# Shaping a nanobody against SufBD

The surface this nanobody covers on SufBD, a protein from Bacillota, is built mostly from helices. It offers leucine, isoleucine and phenylalanine side chains, interspersed with tyrosines and charged residues.

Target sequence, possibly a single domain: MMNDIMKVLRDKDDKKAYAMLKEIIAKSATSEEYYSYFDDFSELMNAKNSYVRIRGFTLCCAQARWDERGKLKNILPGILAQLHDDKPSIRTACLH

Starting nanobody: QVQLQESGGGLVQAGGSLRLSCAASGSIGNIIFMGWYRQAPGKEREQVAGILVERVTSYADSVKGRFTISRDNDTVYLQMNSLKPEDTAVYYCAAIRLVLGPRRLLPGYWGQGTQVTVSS

A model of the two together, with the target as the first chain:
């Protein structure tokens, strides 16, 4: 079950992954059922593909209301450092 | 497409307080992060404080206990108490949007900066 979900979330086919992302985000608004998978979502942020990394970040943030263990706070500095790197999918629109 | 406008900077005596504000305008849907950075002359820009998903805050060690970040809709604030001369810098507002869709992006935006000067 989770292995199949993670396979979709790692896929380069952004349409299938987006549909799965939307479902998890929508359910996480009212249910803690995906919070136990926080570490799996966080691992996506190490992926080579930048869209996969953004999926991981998004899914971790979606668990914020259930994050009683404070996992999001523990990785926040690392997330912000990655958001400022030179990767194309994470860009400062910047001071022109 | 997002504009950030800082206000509240100025000259203050050591030990004093200032409150910075930053209002976001334009295409502001899904701003998932807002924060404050600062840059003193001859130094690299550093994160001062941030707030993610309106819930999770982070502070630089040098300002913990003295500065407080808060967010109200698309305006972020930085309350700066017990100011020290080493807090002198240009303070920049930053924001990150989450653009949901088949091609997800995290575009970031910076304000123009506001000068904070703390005199001895």
């Amino acid at each position: 079950m989770m292995n199949d979900i993670m396979k979709v979330l790692r896929d380069k086919d952004d349409k299938k992954a987006y549909a799965m992302l939307k479902e998890i985000i929508a359910k996480s608004a009212t249910s803690e059922e995906y919070y136990s998978y926080f570490d799996d979502f966080s691992e996506l942020m190490n992926a080579k593909n930048s869209y996969v990394r953004i999926r991981g970040f998004t899914l971790c943030c979606a668990q914020a209301r259930w994050d009683e263990r404070g996992k999001l706070k523990n990785i926040l500095p690392g997330i912000l450092a990655q958001l400022h790197d030179d990767k194309p999918s994470i860009r400062t629109a910047c001071l022109h | 497409q997002v504009q950030l406008q800082e206000s509240g900077g100025g000259l203050v005596q050591a030990g004093g307080s200032l409150r910075l504000s930053c209002a976001a305008s334009g295409s502001i849907g899904n701003i998932i992060f807002m924060g404050w950075y600062r840059q003193a002359p001859g130094k690299e820009r550093e994160q001062v404080a941030g707030i993610l998903v309106e819930r999770v805050t982070s502070y630089a060690d040098s300002v913990k206990g003295r500065f407080t970040i808060s967010r109200d809709n698309d305006t972020v604030y930085l309350q700066m108490n017990s100011l020290k001369p080493e807090d002198t810098a240009v303070y920049y507002c930053a924001a990150i949007r989450l653009v949901l869709g088949p091609r997800r992006l995290l575009p970031g935006y910076w304000g123009q900066g506001t000068q904070v000067t703390v005199s001895s």

All structures here are model-generated and all binding effects are predicted from them, not measured. Each trial mutates the baseline, the best design so far. Residues are numbered sequentially along each chain, not by an antibody scheme, and belong to the binder unless labelled as the target's.

## Trial 1

Does V53L+S58E+R103K hold the target more firmly than the starting design does? In CDR2, V53 rests on target C61 and S58 on target L76. In CDR3, R103 grazes target D14 and Y51.

Result: Yes, more firmly, by prediction, and this becomes the baseline. L53 reaches target L72 as well as C61, E58 stays on target L76, and K103 skims target Y51. The longer leucine may fill a hydrophobic space better, though its share of the gain is not isolated.

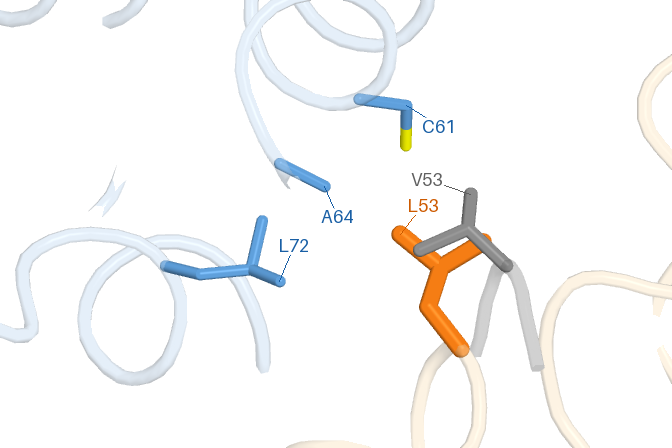
V53L beside target C61, A64 and L72, with the old side chain gray, the new one orange and target residues blue. Dashes in these pictures mark polar contacts in a single prediction; the description keeps to bonds found in a majority of the models.

## Trial 2

Would R55E be a step backward? R55, in CDR2, hydrogen-bonds to the backbone of target A64 and lies against target A64 and L72.

Result: Yes, predicted binding worsens sharply, so the baseline stays. E55 hardly reaches target A64, and L52 loses target I75. Glutamate is shorter than arginine and cannot donate a side-chain hydrogen bond, which probably costs the loop an anchor.

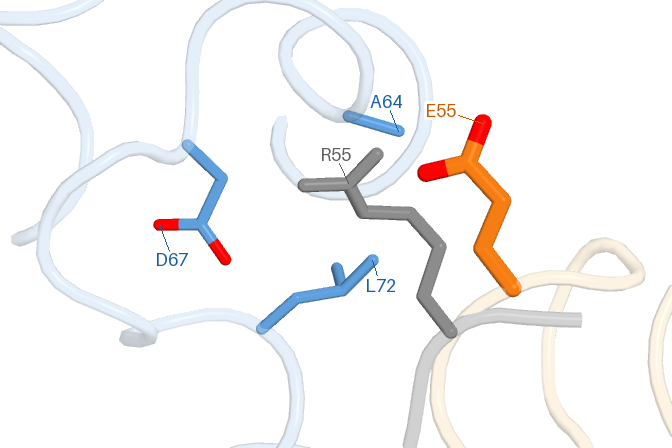
R55E with target A64, D67 and L72.

## Trial 3

What is the expected outcome of I32V+R55T+G101S? I32, in CDR1, brushes target C61 and I79. R55 bonds to target A64, and the backbone of G101, in CDR3, hydrogen-bonds to target Y18.

Result: Probably much diminished binding, and the variant is dropped. The binder shifts and V32 meets target F57, but neither T55 nor S101 keeps a lasting contact. Losing hydrogen bonds in two loops at once is a plausible cause.

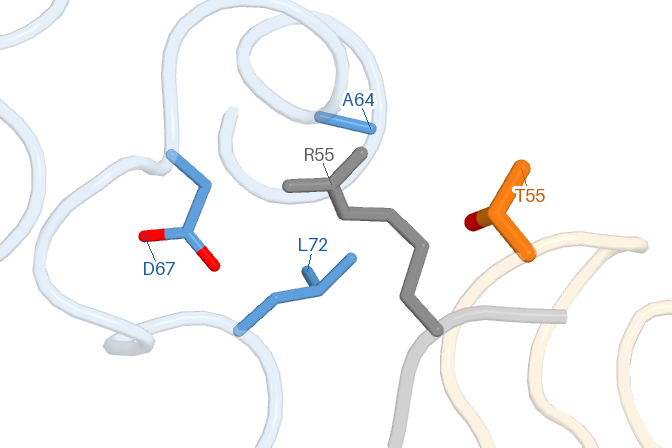
R55T with target A64, D67 and L72.

## Trial 4

Weaker or stronger: the binder with R104Q? R104, in CDR3, forms a salt bridge with target D14 and leans on target Y18, while sitting near the positive charge of target R55.

Result: Stronger, as modelled, and R104Q is carried forward. Q104 settles against target I54, and P102 gains target D14, K15 and Y18. Removing the repulsion between arginines, together with this new packing, seems to outweigh the lost salt bridge.

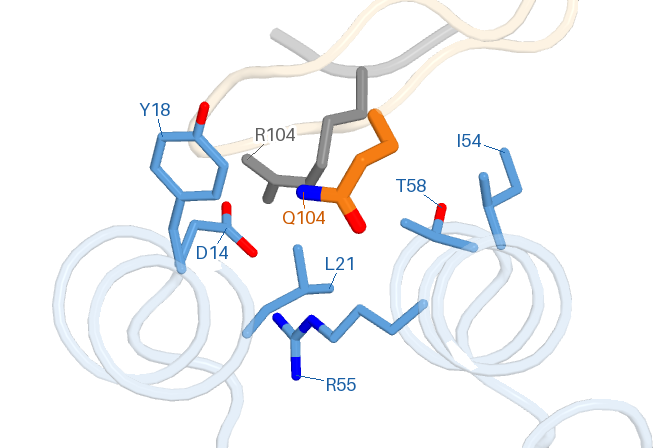
R104Q among target D14, Y18, L21, I54, R55 and T58.

## Trial 5

Is the G101S variant a stronger binder? G101 hydrogen-bonds through its backbone to target Y18.

Result: No, it is predicted to be weaker, and the baseline holds. S101 only grazes target Y18, and P102 loses target K15, L106 target Q82 and L53 target L72. A new hydrogen bond from Q104 to target T58 does not compensate. Glycine allows backbone angles that are awkward for serine, which may matter in this version of the loop.

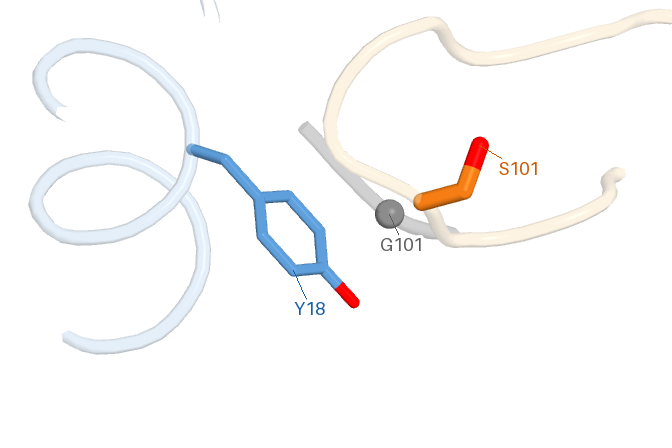
G101S beside target Y18.

## Trial 6

Does Q104L+L106G+Y109N leave the target bound more firmly? Along CDR3, Q104 touches target I54, L106 nestles among target I54, F57 and Q82, and Y109 skims target L83.

Result: No, far less firmly in the model, and none of these is kept. In a shifted pose, L104 meets target R53 and I54, G106 makes a backbone hydrogen bond to target Q82, and N109 stays marginal. G101 loses its bond to target Y18. Stripping away the hydrophobic side chain at 106 is a likely contributor.

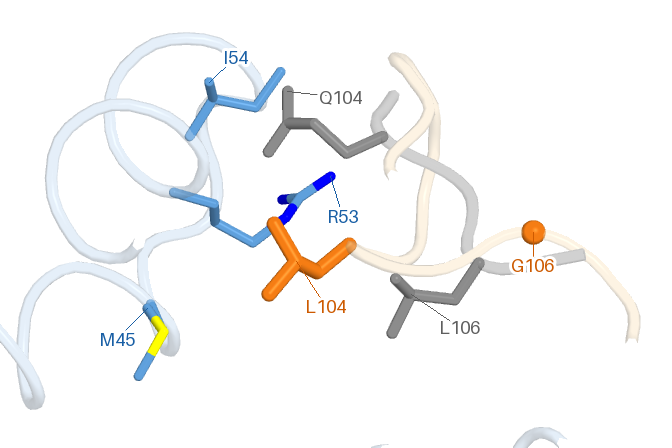
Q104L+L106G with target M45, R53 and I54, the old binder overlaid on the new pose.

## Trial 7

Would I32V+G101S+Q104P set this binder back? I32 rests on target I79, G101 bonds to target Y18, and Q104 touches target I54.

Result: No, it is a predicted step forward and the new baseline. V32 meets target F57, and P104 lies against target Y51 and I54, while S101 only brushes target Y18. L52 gains target F57 and L100 gains target T58, although K103 loses a salt bridge to target D14.

Proline may stiffen CDR3 in a useful shape. G101S was unfavorable alone, so its companions apparently outweigh or remove its cost, but their effects cannot be separated.

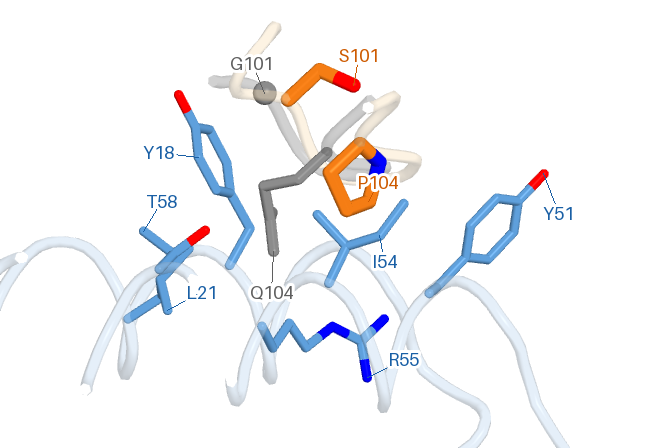
G101S+Q104P with target Y18, L21, Y51, I54, R55 and T58.

## Trial 8

What should be expected from L52R+L106R+G108L? L52, in CDR2, sits among target F57, L72, I75 and L76. L106 contacts target I54, F57 and Q82, and G108 grazes target L83.

Result: Probably far poorer binding, leaving the baseline in place. No reliable bound arrangement emerges, so the new contacts are unknown. Both leucines occupy largely nonpolar sites, where burying a charged arginine would presumably be costly.

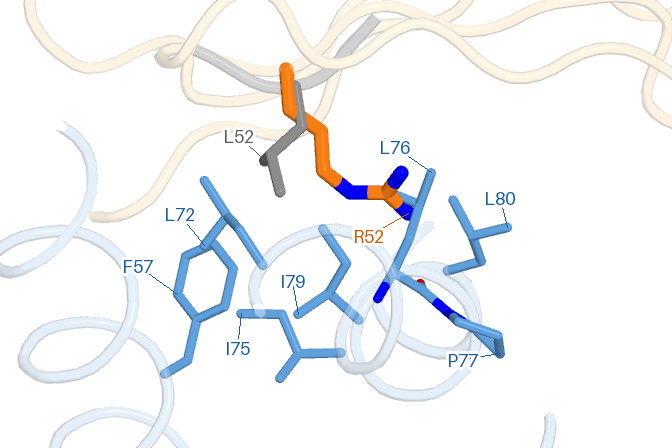
L52R overlaid on the baseline pose, with target F57, L72, I75, L76, P77, I79 and L80.

## Trial 9

Weaker or stronger: the binder with F33Q+L52Q+L98A? F33, in CDR1, covers target L76 and L80, L52 fills the neighboring hydrophobic patch, and L98, in CDR3, touches target T58.

Result: Much weaker, by prediction, and the variant is set aside. The binder cannot be placed with confidence. Polar glutamines and a small alanine probably remove too much of the nonpolar surface that holds the partners together.

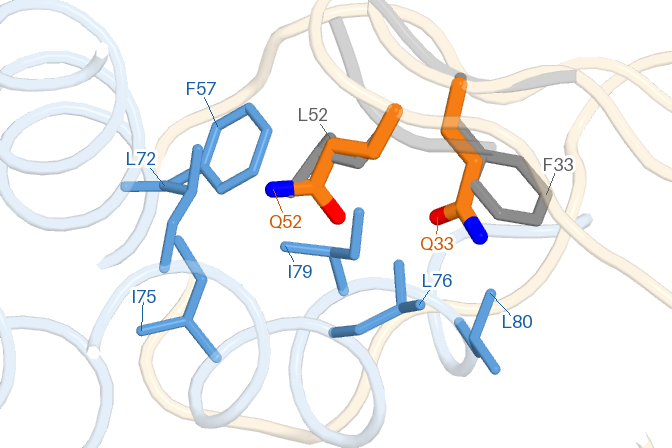
F33Q+L52Q overlaid on the baseline pose, with target F57, L72, I75, L76, I79 and L80.

## Trial 10

Is R55M+P102W+L106N a stronger binder? R55 bonds to target A64, P102 lies against target D14, K15 and Y18, and L106 contacts target I54, F57 and Q82.

Result: No, it is computed to be far weaker, and the baseline stands. The binder docks differently, with M55 on target C61 and A62, W102 just reaching target N46, and N106 skimming target Q82. Any of the mutations could have unsettled the earlier fit.

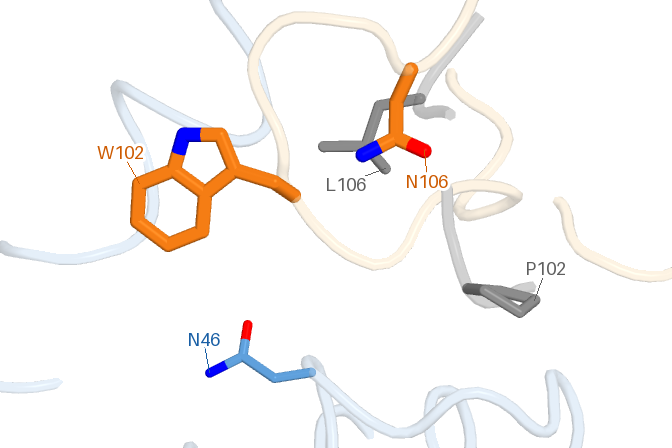
P102W+L106N with target N46, the old binder overlaid on the new pose.

## Trial 11

Does I96L+L98N+L106P grip the target more firmly than the baseline does? In CDR3, I96 rests on target I79 and L83, L98 on target T58, and L106 on target I54, F57 and Q82.

Result: No, the predicted grip is much looser, and nothing is carried forward. The pose shifts, with L96 touching target F57, I79 and L83 and N98 still on target T58. P106 has no stable contact, which makes it a likely but unproven cause.

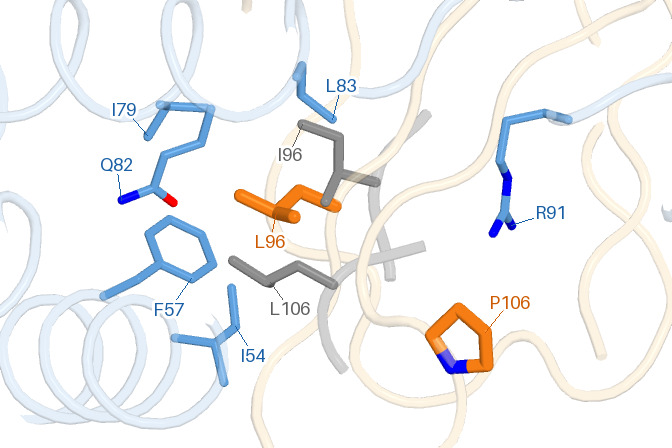
I96L+L106P with target I54, F57, I79, Q82, L83 and R91.

## Trial 12

Would A95W be a step backward? A95, at the base of CDR3, makes only glancing contact with target L83.

Result: No, the prediction is more like standing still, and the baseline keeps alanine. W95 also scarcely reaches target L83. The side chain probably points away from the interface, where extra bulk adds little.

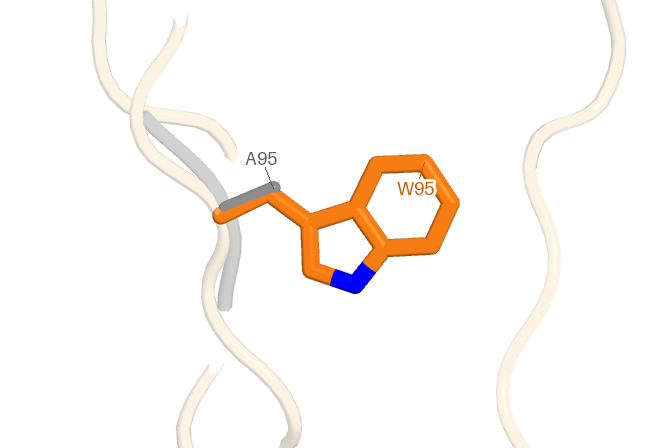
A95W, with no target residue close enough to be drawn.

## Trial 13

What is the expected outcome of P102W+K103E+L106T? P102 touches target D14, K15 and Y18, K103 lies against target D14 and Y51, and L106 spans target I54, F57 and Q82.

Result: Probably greatly diminished binding, so the baseline is unchanged. In a shifted pose, W102 keeps target K15 and Y18, T106 keeps only target I54, and E103 finds no steady partner. Glutamate may be repelled by target D14, while threonine seems too short to replace leucine.

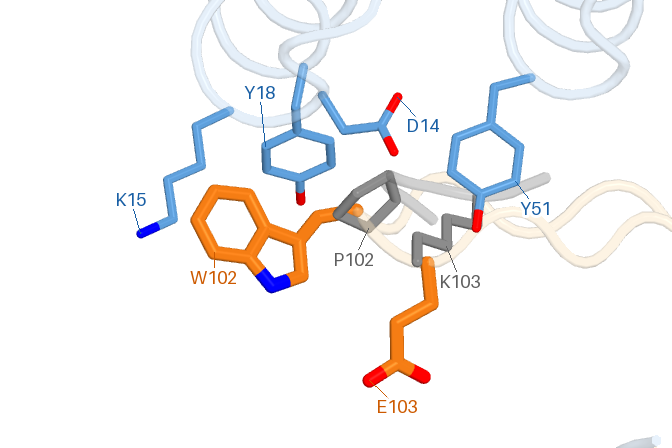
P102W+K103E with target D14, K15, Y18 and Y51.

## Trial 14

Weaker or stronger: the binder with R55L+I96F+P104Q? R55 bonds to target A64, I96 sits on target I79 and L83, and P104 meets target Y51 and I54.

Result: Far weaker in the model, and the variant is dropped. No trustworthy pose is found. Glutamine at 104 served an earlier baseline, so suspicion falls more on the loss of arginine's hydrogen bond or on crowding by phenylalanine.

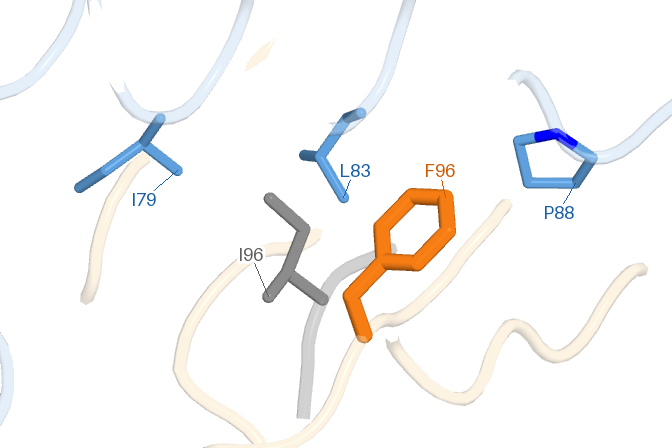
I96F with target I79, L83 and P88.

## Trial 15

Does F33K+L98R+P104W make a stronger binder? F33 covers target L76 and L80, L98 touches target T58, and P104 rests on target Y51 and I54.

Result: No, a much weaker one is predicted, and the baseline remains. There is no dependable pose from which to read contacts. Lysine would put a charge against target leucines, arginine might be repelled by target R55, and tryptophan may not fit the space proline occupies.

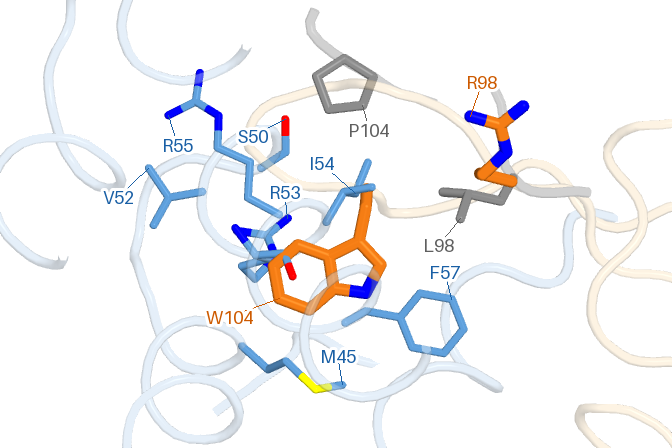
L98R+P104W overlaid on the baseline pose, with target M45, S50, V52, R53, I54, R55 and F57.

## Trial 16

Is the target held more firmly with V56S+L100Y+G108L? V56, in CDR2, lies on target L72 and K73, L100 touches target T58, and G108 brushes target L83.

Result: No, much less firmly, as computed, and the variant is not kept. S56 adds a hydrogen bond to the backbone of target K73, Y100 reaches target Y18, L21, K22 and I25, and L108 grazes target L80 and A93. However, the binder shifts, taking Y37 and A94 off target L83 and I96 off target I79. The new contacts may come at the price of more valuable packing.

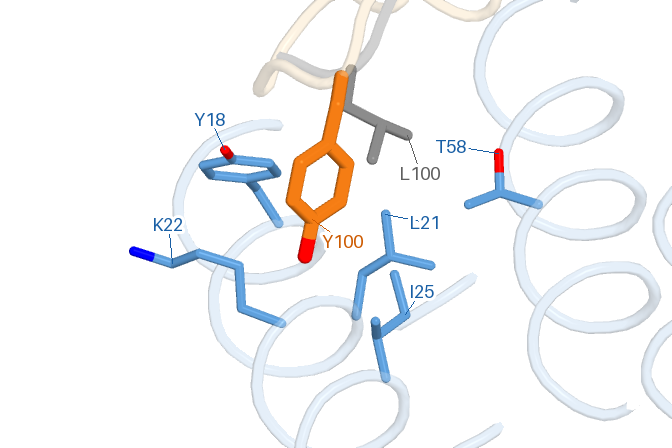
L100Y with target Y18, L21, K22, I25 and T58.

## Trial 17

Would L100Q+P104G+L106S be a step backward? L100 rests on target T58, P104 on target Y51 and I54, and L106 on target I54, F57 and Q82.

Result: Yes, predicted binding falls steeply, and the baseline stays. Q100 moves to target Y51 and I54, G104 skims target I54, and S106 makes a backbone hydrogen bond to target Q82. As the pose shifts, V32 and L52 both leave target F57. A more flexible, more polar CDR3 probably covers this surface poorly.

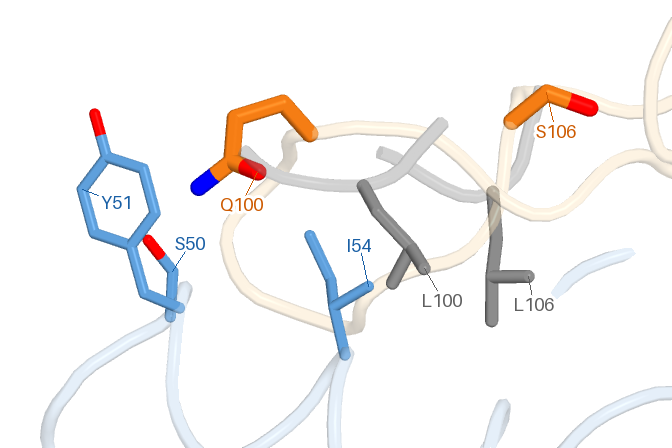
L100Q+L106S with target S50, Y51 and I54, the old binder overlaid on the new pose.

## Trial 18

What is the expected outcome of L105G? L105, in CDR3, lightly touches target I54.

Result: Probably unchanged binding, and the baseline keeps leucine. G105 makes similarly faint contact with target I54. Although it lies between two well-packed residues, this side chain appears to contribute little.

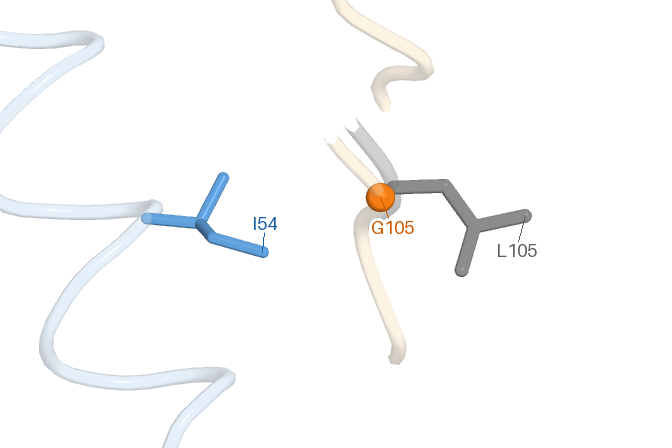
L105G beside target I54.

## What this target wants from a binder

The best design comes from trial 7 and is predicted to bind far better than the start, with a confidently modelled interface. Relative to the starting nanobody, it carries I32V+V53L+S58E+G101S+R103K+R104P.

Final nanobody: QVQLQESGGGLVQAGGSLRLSCAASGSIGNIVFMGWYRQAPGKEREQVAGILLERVTEYADSVKGRFTISRDNDTVYLQMNSLKPEDTAVYYCAAIRLVLSPKPLLPGYWGQGTQVTVSS

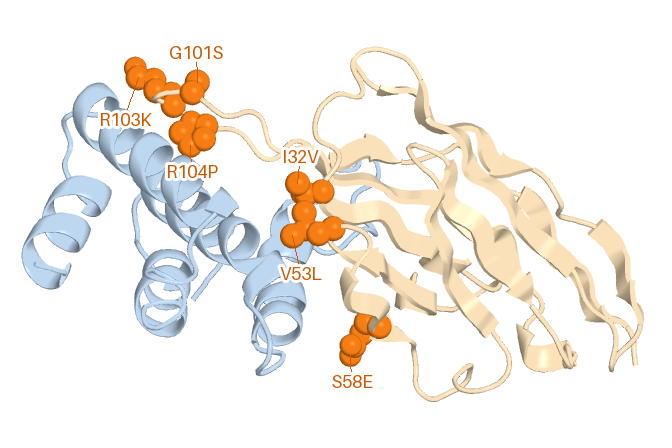
The final complex, with the target pale blue, the binder pale orange and side chains that differ from the start as orange spheres.

The predictions favor broad hydrophobic coverage. V32, F33, L52, L53 and V56 cover the patch formed by target F57, C61, L72, I75, L76 and L80. Y37, A94, I96 and W110 gather around target L83, while L98 and L100 meet target T58. Leucine appears suited to position 106, bridging target I54, F57 and Q82. Every variant replacing it is predicted to bind far worse, although each also carries other mutations.

The clearest single-mutation evidence concerns charge. The predictions favor arginine at binder position 55, where it can hydrogen-bond to the backbone of target A64. At position 104, near target R55, they favor a neutral residue, glutamine or, in combination, proline. Nearby, P102 and K103 fit against the region around target D14, while positions 95 and 105 tolerate the substitutions tried.

The predictions argue against glutamate at 55 and against G101S on its own. Less certainly, because the evidence comes from combined mutations, they disfavor polar or charged residues at 33, 52, 98 and 106, a negative charge at 103, and large aromatic rings at 96, 100, 102 and 104.